# An antibody interface on a fungal oxidoreductase

A protein surface of mixed chemistry asks several things of a binder at once. Nonpolar side chains must be covered by partners of suitable shape, while charged groups and backbone amides need replacements for any water they lose. Here an antibody Fv faces that problem on a fungal oxidoreductase from the leotiomyceta, whose sequence may represent only one domain of the enzyme.

Target sequence: MSLPYQKVLLVGATSGIGAALADKLVENGTFVIAAGRRKENLDQFVAKHGNTKAAAAVVDILRLESIPEFAASIIKEHPDLDCVFLNAGV

Starting Fv: VH: EVQLVESGGGLVQPGGSLRLSCAASGFTFRLSFMHWVRQAPGKGLEWVASIWVISGKTYYADSVKGRFTISADTSKNTAYLQMNSLRAEDTAVYYCARRAFDLIIDLRNLRIYWGQGTLVTVSS VL: DIQMTQSPSSLSASVGDRVTITCRASQSIGNSLAWYQQKPGKAPKLLIYSASSLQSGVPSRFSGSRSGTDFTLTISSLQPEDFATYYCQQYSYDNPPLTFGQGTKVEIK

Folding the sequences together gives this model.
Amino acid sequence: MSLPYQKVLLVGATSGIGAALADKLVENGTFVIAAGRRKENLDQFVAKHGNTKAAAAVVDILRLESIPEFAASIIKEHPDLDCVFLNAGV
Amino acid sequence: EVQLVESGGGLVQPGGSLRLSCAASGFTFRLSFMHWVRQAPGKGLEWVASIWVISGKTYYADSVKGRFTISADTSKNTAYLQMNSLRAEDTAVYYCARRAFDLIIDLRNLRIYWGQGTLVTVSS
Amino acid sequence: DIQMTQSPSSLSASVGDRVTITCRASQSIGNSLAWYQQKPGKAPKLLIYSASSLQSGVPSRFSGSRSGTDFTLTISSLQPEDFATYYCQQYSYDNPPLTFGQGTKVEIK
């Protein structure tokens, strides 16, 4: 990536590498919409960083079939979204 | 290299049927939105149908709902357009088109790839 | 449904002219807009993607811009090979996936 993303939807943000990536992106000034199955983990992520730097969305990351519709709904709410990361072992 | 090769066009009488094929290569077919877009002689581009290959979810223009069916066969990396109850106004060049849905989707740099088109003529 | 209103439907211009073509989306589509050039008997050729990004191999005289839901294709100095029909196309993730403007035919004056 030669250009920094400003707003990222990160699918698979509540475990392992995904959670660490989400934290790192926020620390580097990227607004992160963290998405995953476990709402309480997402809420903790938003509470940690604040709602001016992070947001949460619940999604079943094992269901690739639902990702286009999910991304479309996020784009409606966040029209400045410039990247979607699928960190779900797809 | 992304390649989309349409086939199956031809001359057909009104009320008849045709099946168009779009053979795809150079990308991960199951991670694709596949589209059919048509252009009648002297007219603009008109979206016809789409399929999100991995889910099988389909979308149709109102002008073709109930008559056309889009489908995909992942074992053959091929999308299809089954066209039934054809009318004179369905006469057009039919293009297959593709948008990838990669693991990293850079929304600033989305791209659409097109096939060469196949001509369908509906005439008595 | 998202509608794209393209104008003008046709224009006449001379080699060297600056040409401007516009599209308006009926609702916000962000930067999910492409511009195509089409010559008779050929598939559409991508010129601009993401509203303002120039496709590889396309001459720099082509440019795109966005202001809200208004999009503009500009040809800074028209060349003989630029006489063609131009289409805008939205490709947001919403249903339907693809919507086209009606086209603008650019003709020799």
């Amino acid at each position: 990536m030669s250009l920094p993303y400003q707003k990222v939807l990160l699918v698979g943000a509540t475990s392992g590498i995904g959670a660490a990536l989400a934290d790192k992106l926020v620390e580097n000034g990227t607004f992160v919409i963290a998405a995953g199955r476990r709402k309480e983990n997402l809420d903790q992520f938003v509470a940690k960083h604040g709602n001016t730097k992070a947001a949460a969305a619940v999604v079943d990351i094992l269901r690739l079939e639902s990702i286009p519709e999910f991304a479309a709904s996020i784009i409606k709410e966040h029209p400045d979204l410039d990247c979607v990361f699928l960190n779900a072992g797809v | 290299e992304v390649q989309l090769v349409e086939s199956g066009g031809g001359l057909v009488q009104p009320g008849g049927s045709l099946r168009l094929s779009c053979a795809a290569s150079g990308f991960t077919f199951r991670l694709s939105f596949m589209h059919w877009v048509r252009q009648a002689p002297g007219k603009g581009l008109e979206w016809v149908a789409s399929i999100w290959v991995i889910s099988g979810k389909t979308y149709y223009a109102d002008s073709v709902k109930g008559r056309f069916t889009i489908s995909a066969d992942t074992s053959k990396n091929t999308a299809y357009l089954q066209m039934n109850s054809l009318r004179a106004e369905d006469t057009a060049v039919y293009y297959c088109a593709r948008r990838a849905f990669d693991l990293i989707i850079d929304l600033r740099n989305l791209r659409i790839y097109w096939g060469q088109g196949t001509l369908v003529t509906v005439s008595s | 449904d998202i509608q794209m209103t393209q104008s003008p439907s046709s224009l006449s211009a001379s080699v060297g002219d600056r040409v401007t073509i516009t599209c308006r989306a009926s609702q916000s589509i962000g930067n999910s807009l492409a511009w195509y050039q089409q010559k008779p008997g050929k598939a559409p050729k991508l010129l601009i993607y993401s509203a303002s990004s120039l496709q590889s191999g396309v001459p720099s005289r082509f440019s795109g811009s966005r202001s809200g839901t208004d999009f503009t294709l500009t040809i800074s100095s028209l060349q003989p090979e630029d006489f063609a029909t131009y289409y805008c196309q939205q490709y947001s993730y919403d249903n339907p996936p693809l919507t086209f403007g009606q086209g603008t035919k650019v003709e020799i004056k």

All structures and effects on binding come from a computational model, and none is measured. Binder residues are marked HC (heavy chain) or LC (light chain) and are numbered sequentially along each chain, without an antibody numbering scheme. Each mutant is made from, and compared with, the best design so far, called the incumbent. At the outset this is the starting Fv, which the model cannot place on the target with confidence.

## The heavy-chain loops

The first mutant combines HC I104F and I105G in CDR-H3, where neither isoleucine has a reliable contact. Predicted affinity is essentially unchanged, and the starting Fv remains the incumbent. Adding an aromatic ring while removing the neighbouring side chain leaves the pose uncertain, so the separate effects cannot be read.

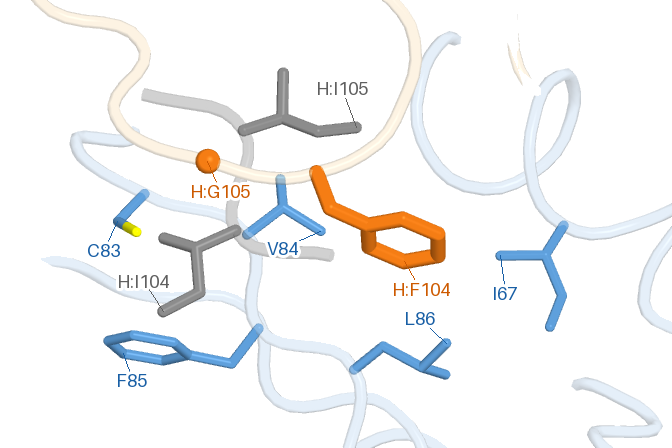
HC I104F and I105G near target Ile67 and Cys83 to Leu86, with the old binder laid onto the new pose, old side chains in gray, new ones in orange and target residues in blue. Only one of the repeated predictions is pictured each time, with dashes for its possible hydrogen bonds; the discussion ignores those that don't recur across predictions.

HC L107W replaces a CDR-H3 leucine whose partners are likewise undefined. The mutant has lower predicted affinity and is set aside. The indole may be too bulky here, but no dependable structure supports that explanation.

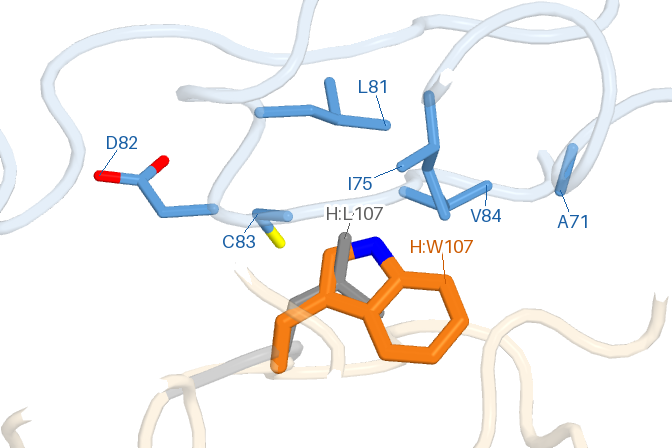
HC L107W with target Ala71, Ile75 and Leu81 to Val84.

The next mutant pairs HC S55Y in CDR-H2 with HC L107K, again at positions without established contacts. Predicted affinity falls. The complex is still unresolved, and either the larger ring or the added positive charge could be responsible.

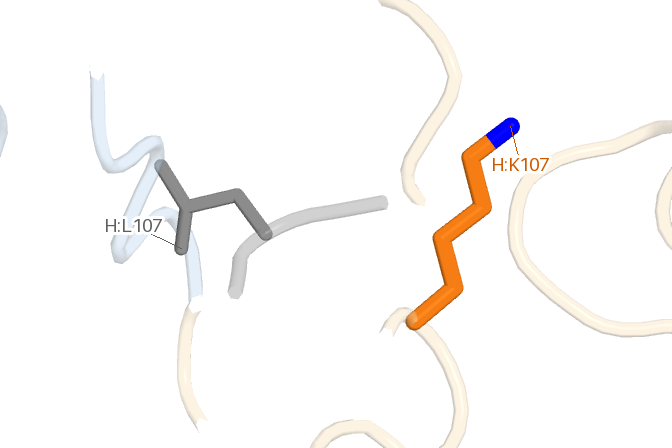
HC L107K, with the old binder laid onto the new pose and no target residue close enough to draw.

HC I54W and I104Y put aromatic residues in place of isoleucines in CDR-H2 and CDR-H3, neither of which has a known partner. This pair is predicted to bind more weakly than the incumbent. The extra ring surface yields no reliable pose, and contacts offer no explanation.

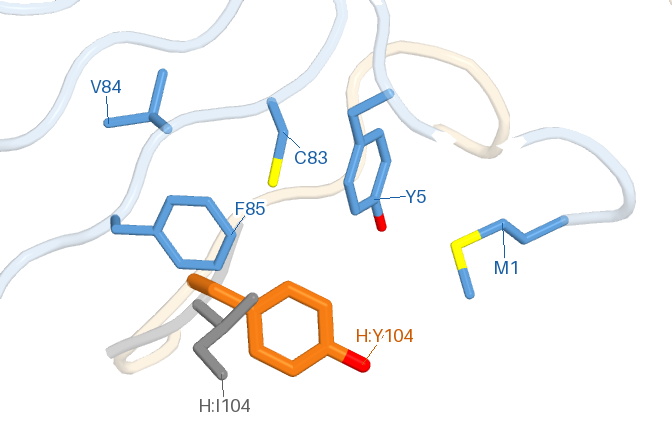
HC I104Y with target Met1, Tyr5 and Cys83 to Phe85.

HC D106Q exchanges a CDR-H3 aspartate, so far without assignable contacts, for a longer, neutral amide. The result is lower predicted affinity. With the binding mode still uncertain, it is unclear whether the charge or the length matters.

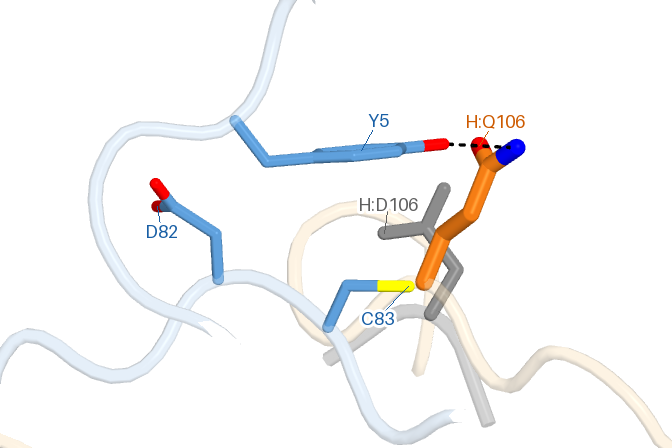
HC D106Q beside target Tyr5, Asp82 and Cys83.

In another mutant, HC K57G in CDR-H2 accompanies HC F101P in CDR-H3, where the old residues also lack defined partners. Predicted affinity is again lower, and the starting Fv stays. Glycine loosens a backbone and proline restricts it, so either could disturb a loop, although no trustworthy pose shows this.

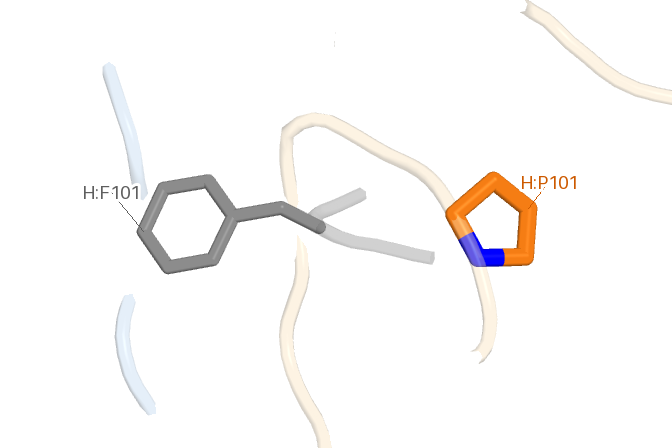
HC F101P, with the old binder laid onto the new pose and no target residue within drawing range.

HC L103F and I104V alter adjacent CDR-H3 residues, a leucine and an isoleucine with no dependable contacts. Predicted affinity is higher, and this mutant becomes the incumbent. The model now settles on a pose, in which HC Phe103 forms a backbone-to-backbone hydrogen bond with target Leu86 and HC Val104 packs against target Phe85.

Further along the loop, HC Ile105 and Leu107 bond in the same way to target Val84 and Asp82. This alternating pattern suggests that CDR-H3 lies along the target strand as an added strand would in a β-sheet. Valine suits such an extended backbone, and phenylalanine may help seat the loop, but neither edit can be credited alone.

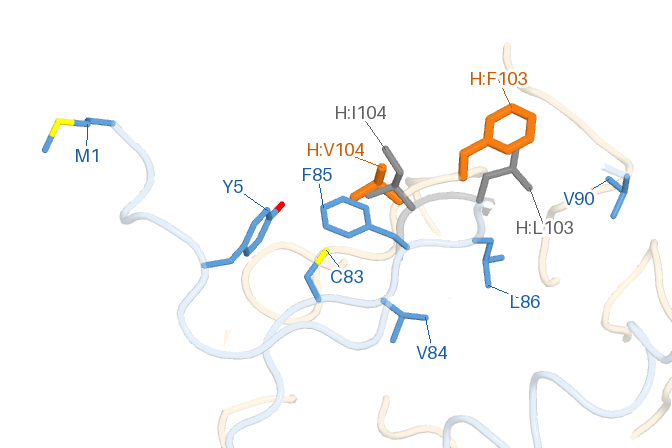
HC L103F and I104V with target Met1, Tyr5, Cys83 to Leu86 and Val90.

## CDR-H1 and the neighbouring loops

HC L31F enlarges a CDR-H1 leucine that makes no consistent contact with the target. Predicted affinity hardly moves, so the edit is not retained here. The phenylalanine also finds no lasting partner. Elsewhere, HC Ile54 gains packing against target Glu65 and Pro68, while HC Phe33 loses Pro68 and HC Arg108 loses its hydrogen bond to the backbone of target Pro4. These shifts may roughly cancel.

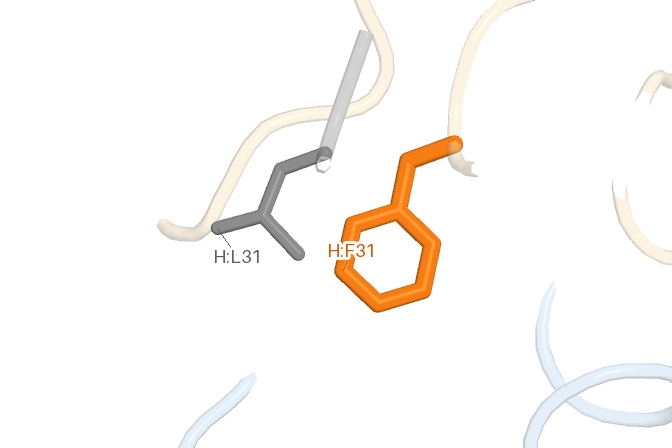
HC L31F, with no target residue near enough to be shown.

HC R30V and S55G change an arginine with no persistent target contact and a serine that rests against target Glu65. Predicted affinity is much lower, and the mutant is dropped. The model can no longer place the Fv reliably. Glycine removes the side chain next to Glu65 and may make CDR-H2 more flexible, but the arginine could also contribute indirectly, through loop shape or charge.

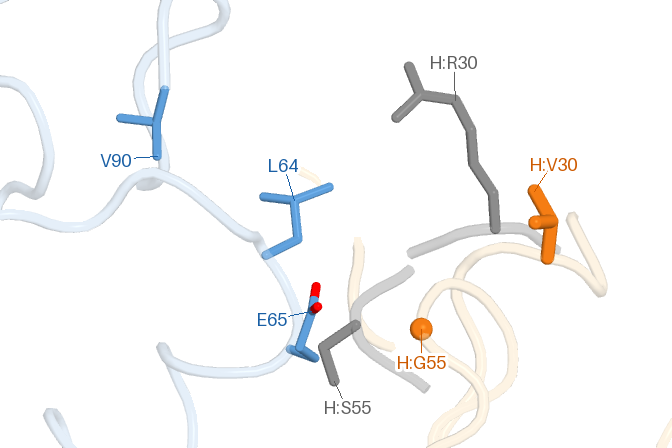
HC S55G and R30V with target Leu64, Glu65 and Val90.

HC R108L replaces a CDR-H3 arginine that hydrogen-bonds to the backbone of target Leu3 and Pro4 and packs against Tyr5 and Asp82. Predicted affinity drops steeply, leaving the incumbent in place. This single edit is enough to make the pose uncertain. Leucine has neither the reach nor the hydrogen-bond donors of arginine, which probably ties the loop to the target's N-terminal segment. A positive charge may also suit the neighbourhood of Asp82.

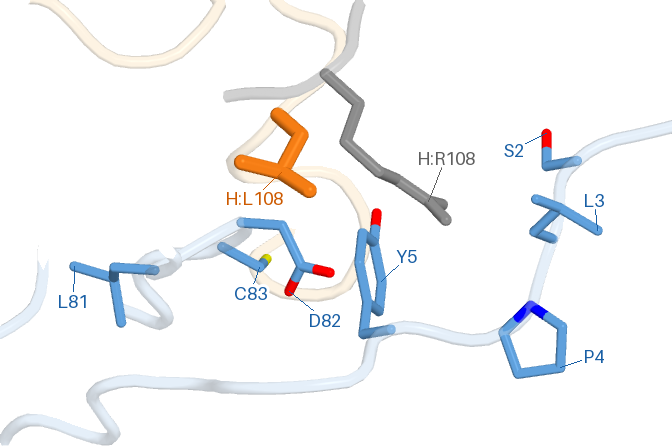
HC R108L, laid onto the earlier design's pose, with target Ser2 to Tyr5 and Leu81 to Cys83.

## CDR-L3 and CDR-H3

HC L31F returns together with LC D94L. The HC leucine has no regular partner, and the aspartate, in CDR-L3, only grazes target Ala72. The mutant has higher predicted affinity, and both edits pass into the new incumbent. HC Phe31 still makes no consistent contact, LC Leu94 lightly touches target Ala71, and LC Asn95 now packs against target Pro68.

Since HC L31F alone made little difference, the gain probably comes from LC D94L, at least in this pairing. A carboxylate is costly to shield from water beside alanine and proline, so leucine may let the loop settle more easily against the target helix.

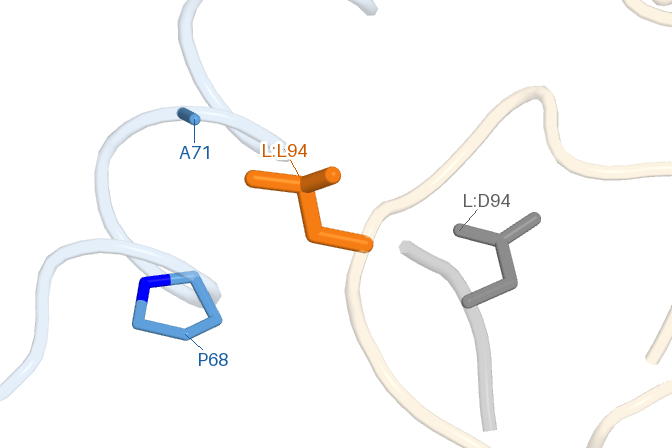
LC D94L near target Pro68 and Ala71, with the old binder laid onto the new pose.

HC F103W enlarges the residue whose backbone bonds to target Leu86. Predicted affinity is lower, so phenylalanine is kept. Tryptophan preserves the hydrogen bond and even adds packing against target Leu86 and Ala88, so the contacts do not explain the loss. The larger ring may carry a cost in loop geometry.

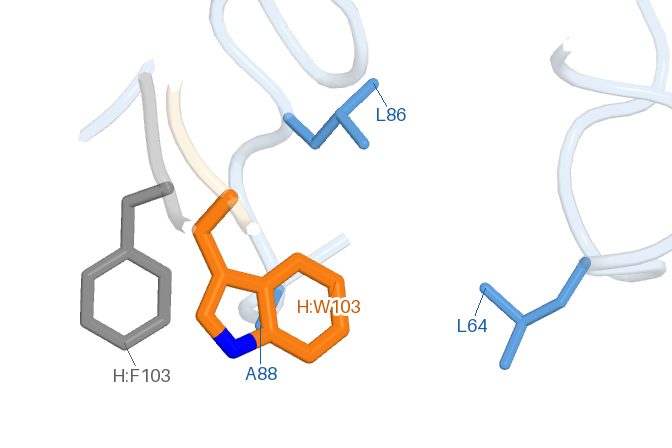
HC F103W among target Leu64, Leu86 and Ala88.

HC I105V shortens an isoleucine that bonds to the backbone of target Val84 and packs against Val84 and Leu86. Predicted affinity stays about level, and the incumbent stands. Valine keeps the hydrogen bond but gives up the packing. A β-branched residue that maintains the strand pairing thus appears sufficient in this background.

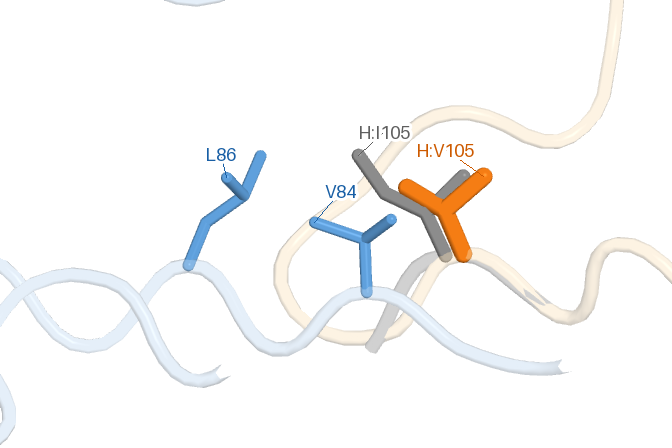
HC I105V beside target Val84 and Leu86.

LC S92M lengthens a CDR-L3 serine that just brushes target Ile75. Predicted affinity is much higher, and the mutant takes over as the incumbent. Methionine packs against target Ile75 and Pro79, where the helix gives way to a loop. Its flexible, nonpolar chain probably covers a patch that serine is too short and polar to bury.

The effect extends to the other chain: HC Phe31 now packs against target Leu64 and Leu86, and HC Ile54 against target Glu65. Part of the gain may therefore reflect better seating of the whole Fv.

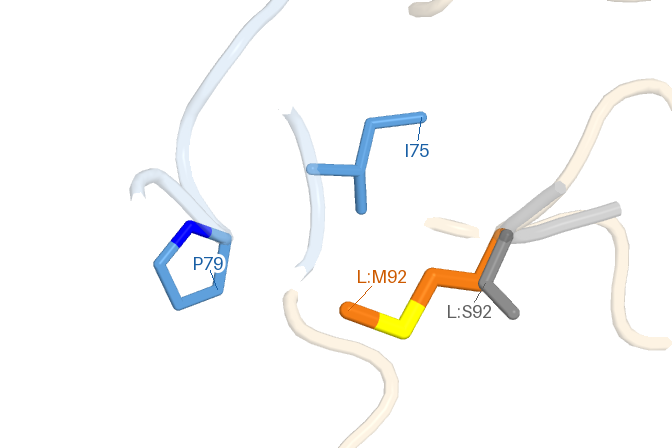
LC S92M with target Ile75 and Pro79.

HC L107R and R108K alter neighbouring CDR-H3 residues. The leucine packs against target Leu81, Asp82 and Cys83 and bonds to the Asp82 backbone, while the arginine bonds to the target Leu3 backbone and lies against Tyr5 and Asp82. A large fall in predicted affinity follows, and neither edit is kept.

HC Arg107 retains the backbone bond and packing at target Asp82, reaches Ile75 and bonds to the backbones of Pro79 and Leu81, but loses the packing on Leu81 and Cys83. HC Lys108 touches only target Asp82. Elsewhere, HC Phe31 moves from target Leu64 and Leu86 to Val90, and HC Trp52 loses its bond to the Glu65 backbone while gaining Leu64 and Ile67. The new contacts apparently cannot offset the lost nonpolar fit and N-terminal attachment, though the cost cannot be divided between the edits.

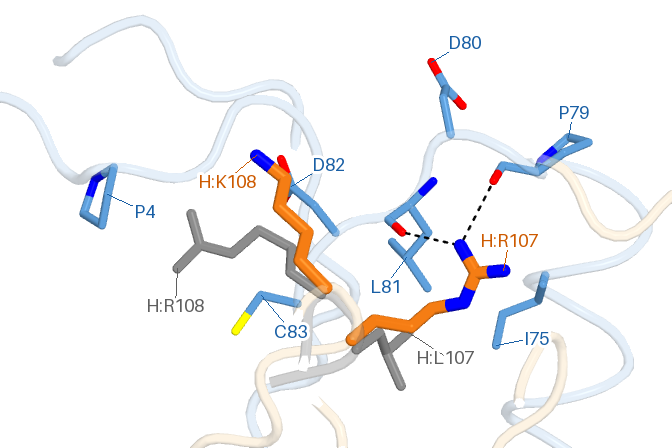
HC L107R and R108K with target Pro4, Ile75 and Pro79 to Cys83.

HC F103V and I105V shrink the residues that bond to the backbones of target Leu86 and Val84, the isoleucine also packing against Val84. Predicted affinity is far below that of the incumbent, which is retained. Both hydrogen bonds survive, but the packing at HC position 105 disappears. HC Phe31 also loses target Leu86, HC Ile54 loses Glu65, and HC Val104 loses Tyr5.

Because HC I105V was tolerated in an earlier background, removal of the phenyl ring is the likelier cause, although it is not tested alone. Backbone pairing seems to need suitable side chains to hold the surrounding interface together.

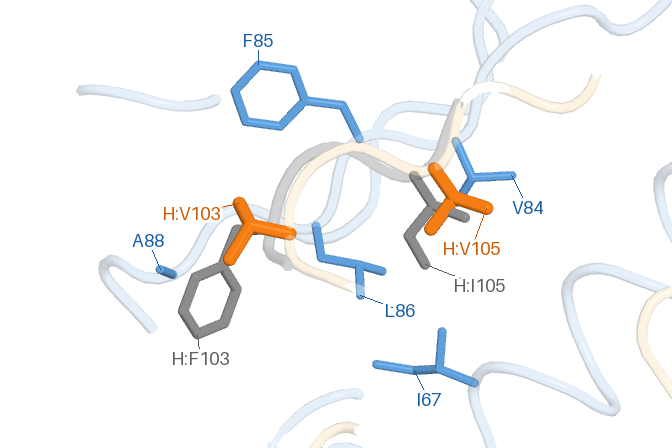
HC F103V and I105V with target Ile67, Val84 to Leu86 and Ala88.

## The assembled interface

The best design overall carries HC L31F, L103F and I104V with LC S92M and D94L. It has a confidently modelled interface and much higher predicted affinity than the starting Fv.

Final Fv: VH: EVQLVESGGGLVQPGGSLRLSCAASGFTFRFSFMHWVRQAPGKGLEWVASIWVISGKTYYADSVKGRFTISADTSKNTAYLQMNSLRAEDTAVYYCARRAFDFVIDLRNLRIYWGQGTLVTVSS VL: DIQMTQSPSSLSASVGDRVTITCRASQSIGNSLAWYQQKPGKAPKLLIYSASSLQSGVPSRFSGSRSGTDFTLTISSLQPEDFATYYCQQYMYLNPPLTFGQGTKVEIK

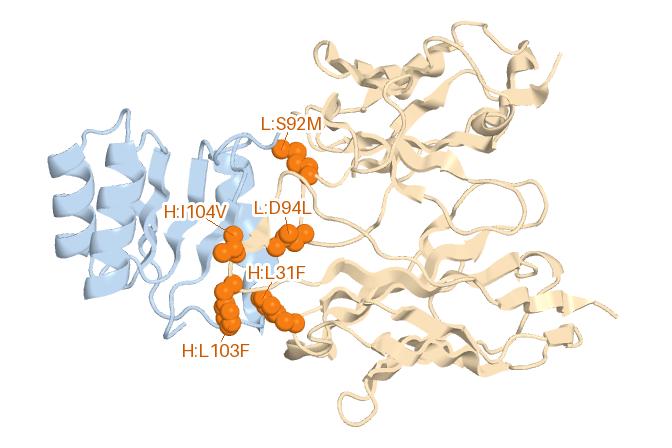
The whole final complex, with the target in pale blue, the binder in pale orange and side chains that differ from the start as orange spheres.

The predictions favor an extended CDR-H3 whose positions 103, 105 and 107 pair with the backbone of target Leu86, Val84 and Asp82. Phenylalanine is preferred at HC 103, with valine at HC 104 against target Tyr5 and Phe85, and a β-branched residue at HC 105. HC 107 suits leucine beside target Leu81 and Cys83, while HC 108 calls for arginine reaching the Leu3 backbone.

Along the target helix, the model favors nonpolar CDR-L3 side chains: methionine at LC 92 over Ile75 and Pro79, and leucine at LC 94 against Pro68 and Ala71, with LC Tyr93 on Ala72 and Ile75. HC Phe31, Phe33, Trp52, Ile54 and Ser55 cover target Leu64, Glu65 and Pro68, and HC Lys57 forms a salt bridge with Glu69, although their individual worth is less well established.

The changes to avoid, on these predictions, are replacing HC Arg108, putting tryptophan at HC 103 or 107, and exchanging HC Asp106 for glutamine. Valine at HC 103, basic residues at HC 107 and glycine at HC 55 or 57 are also suspect, though each appears only alongside another edit.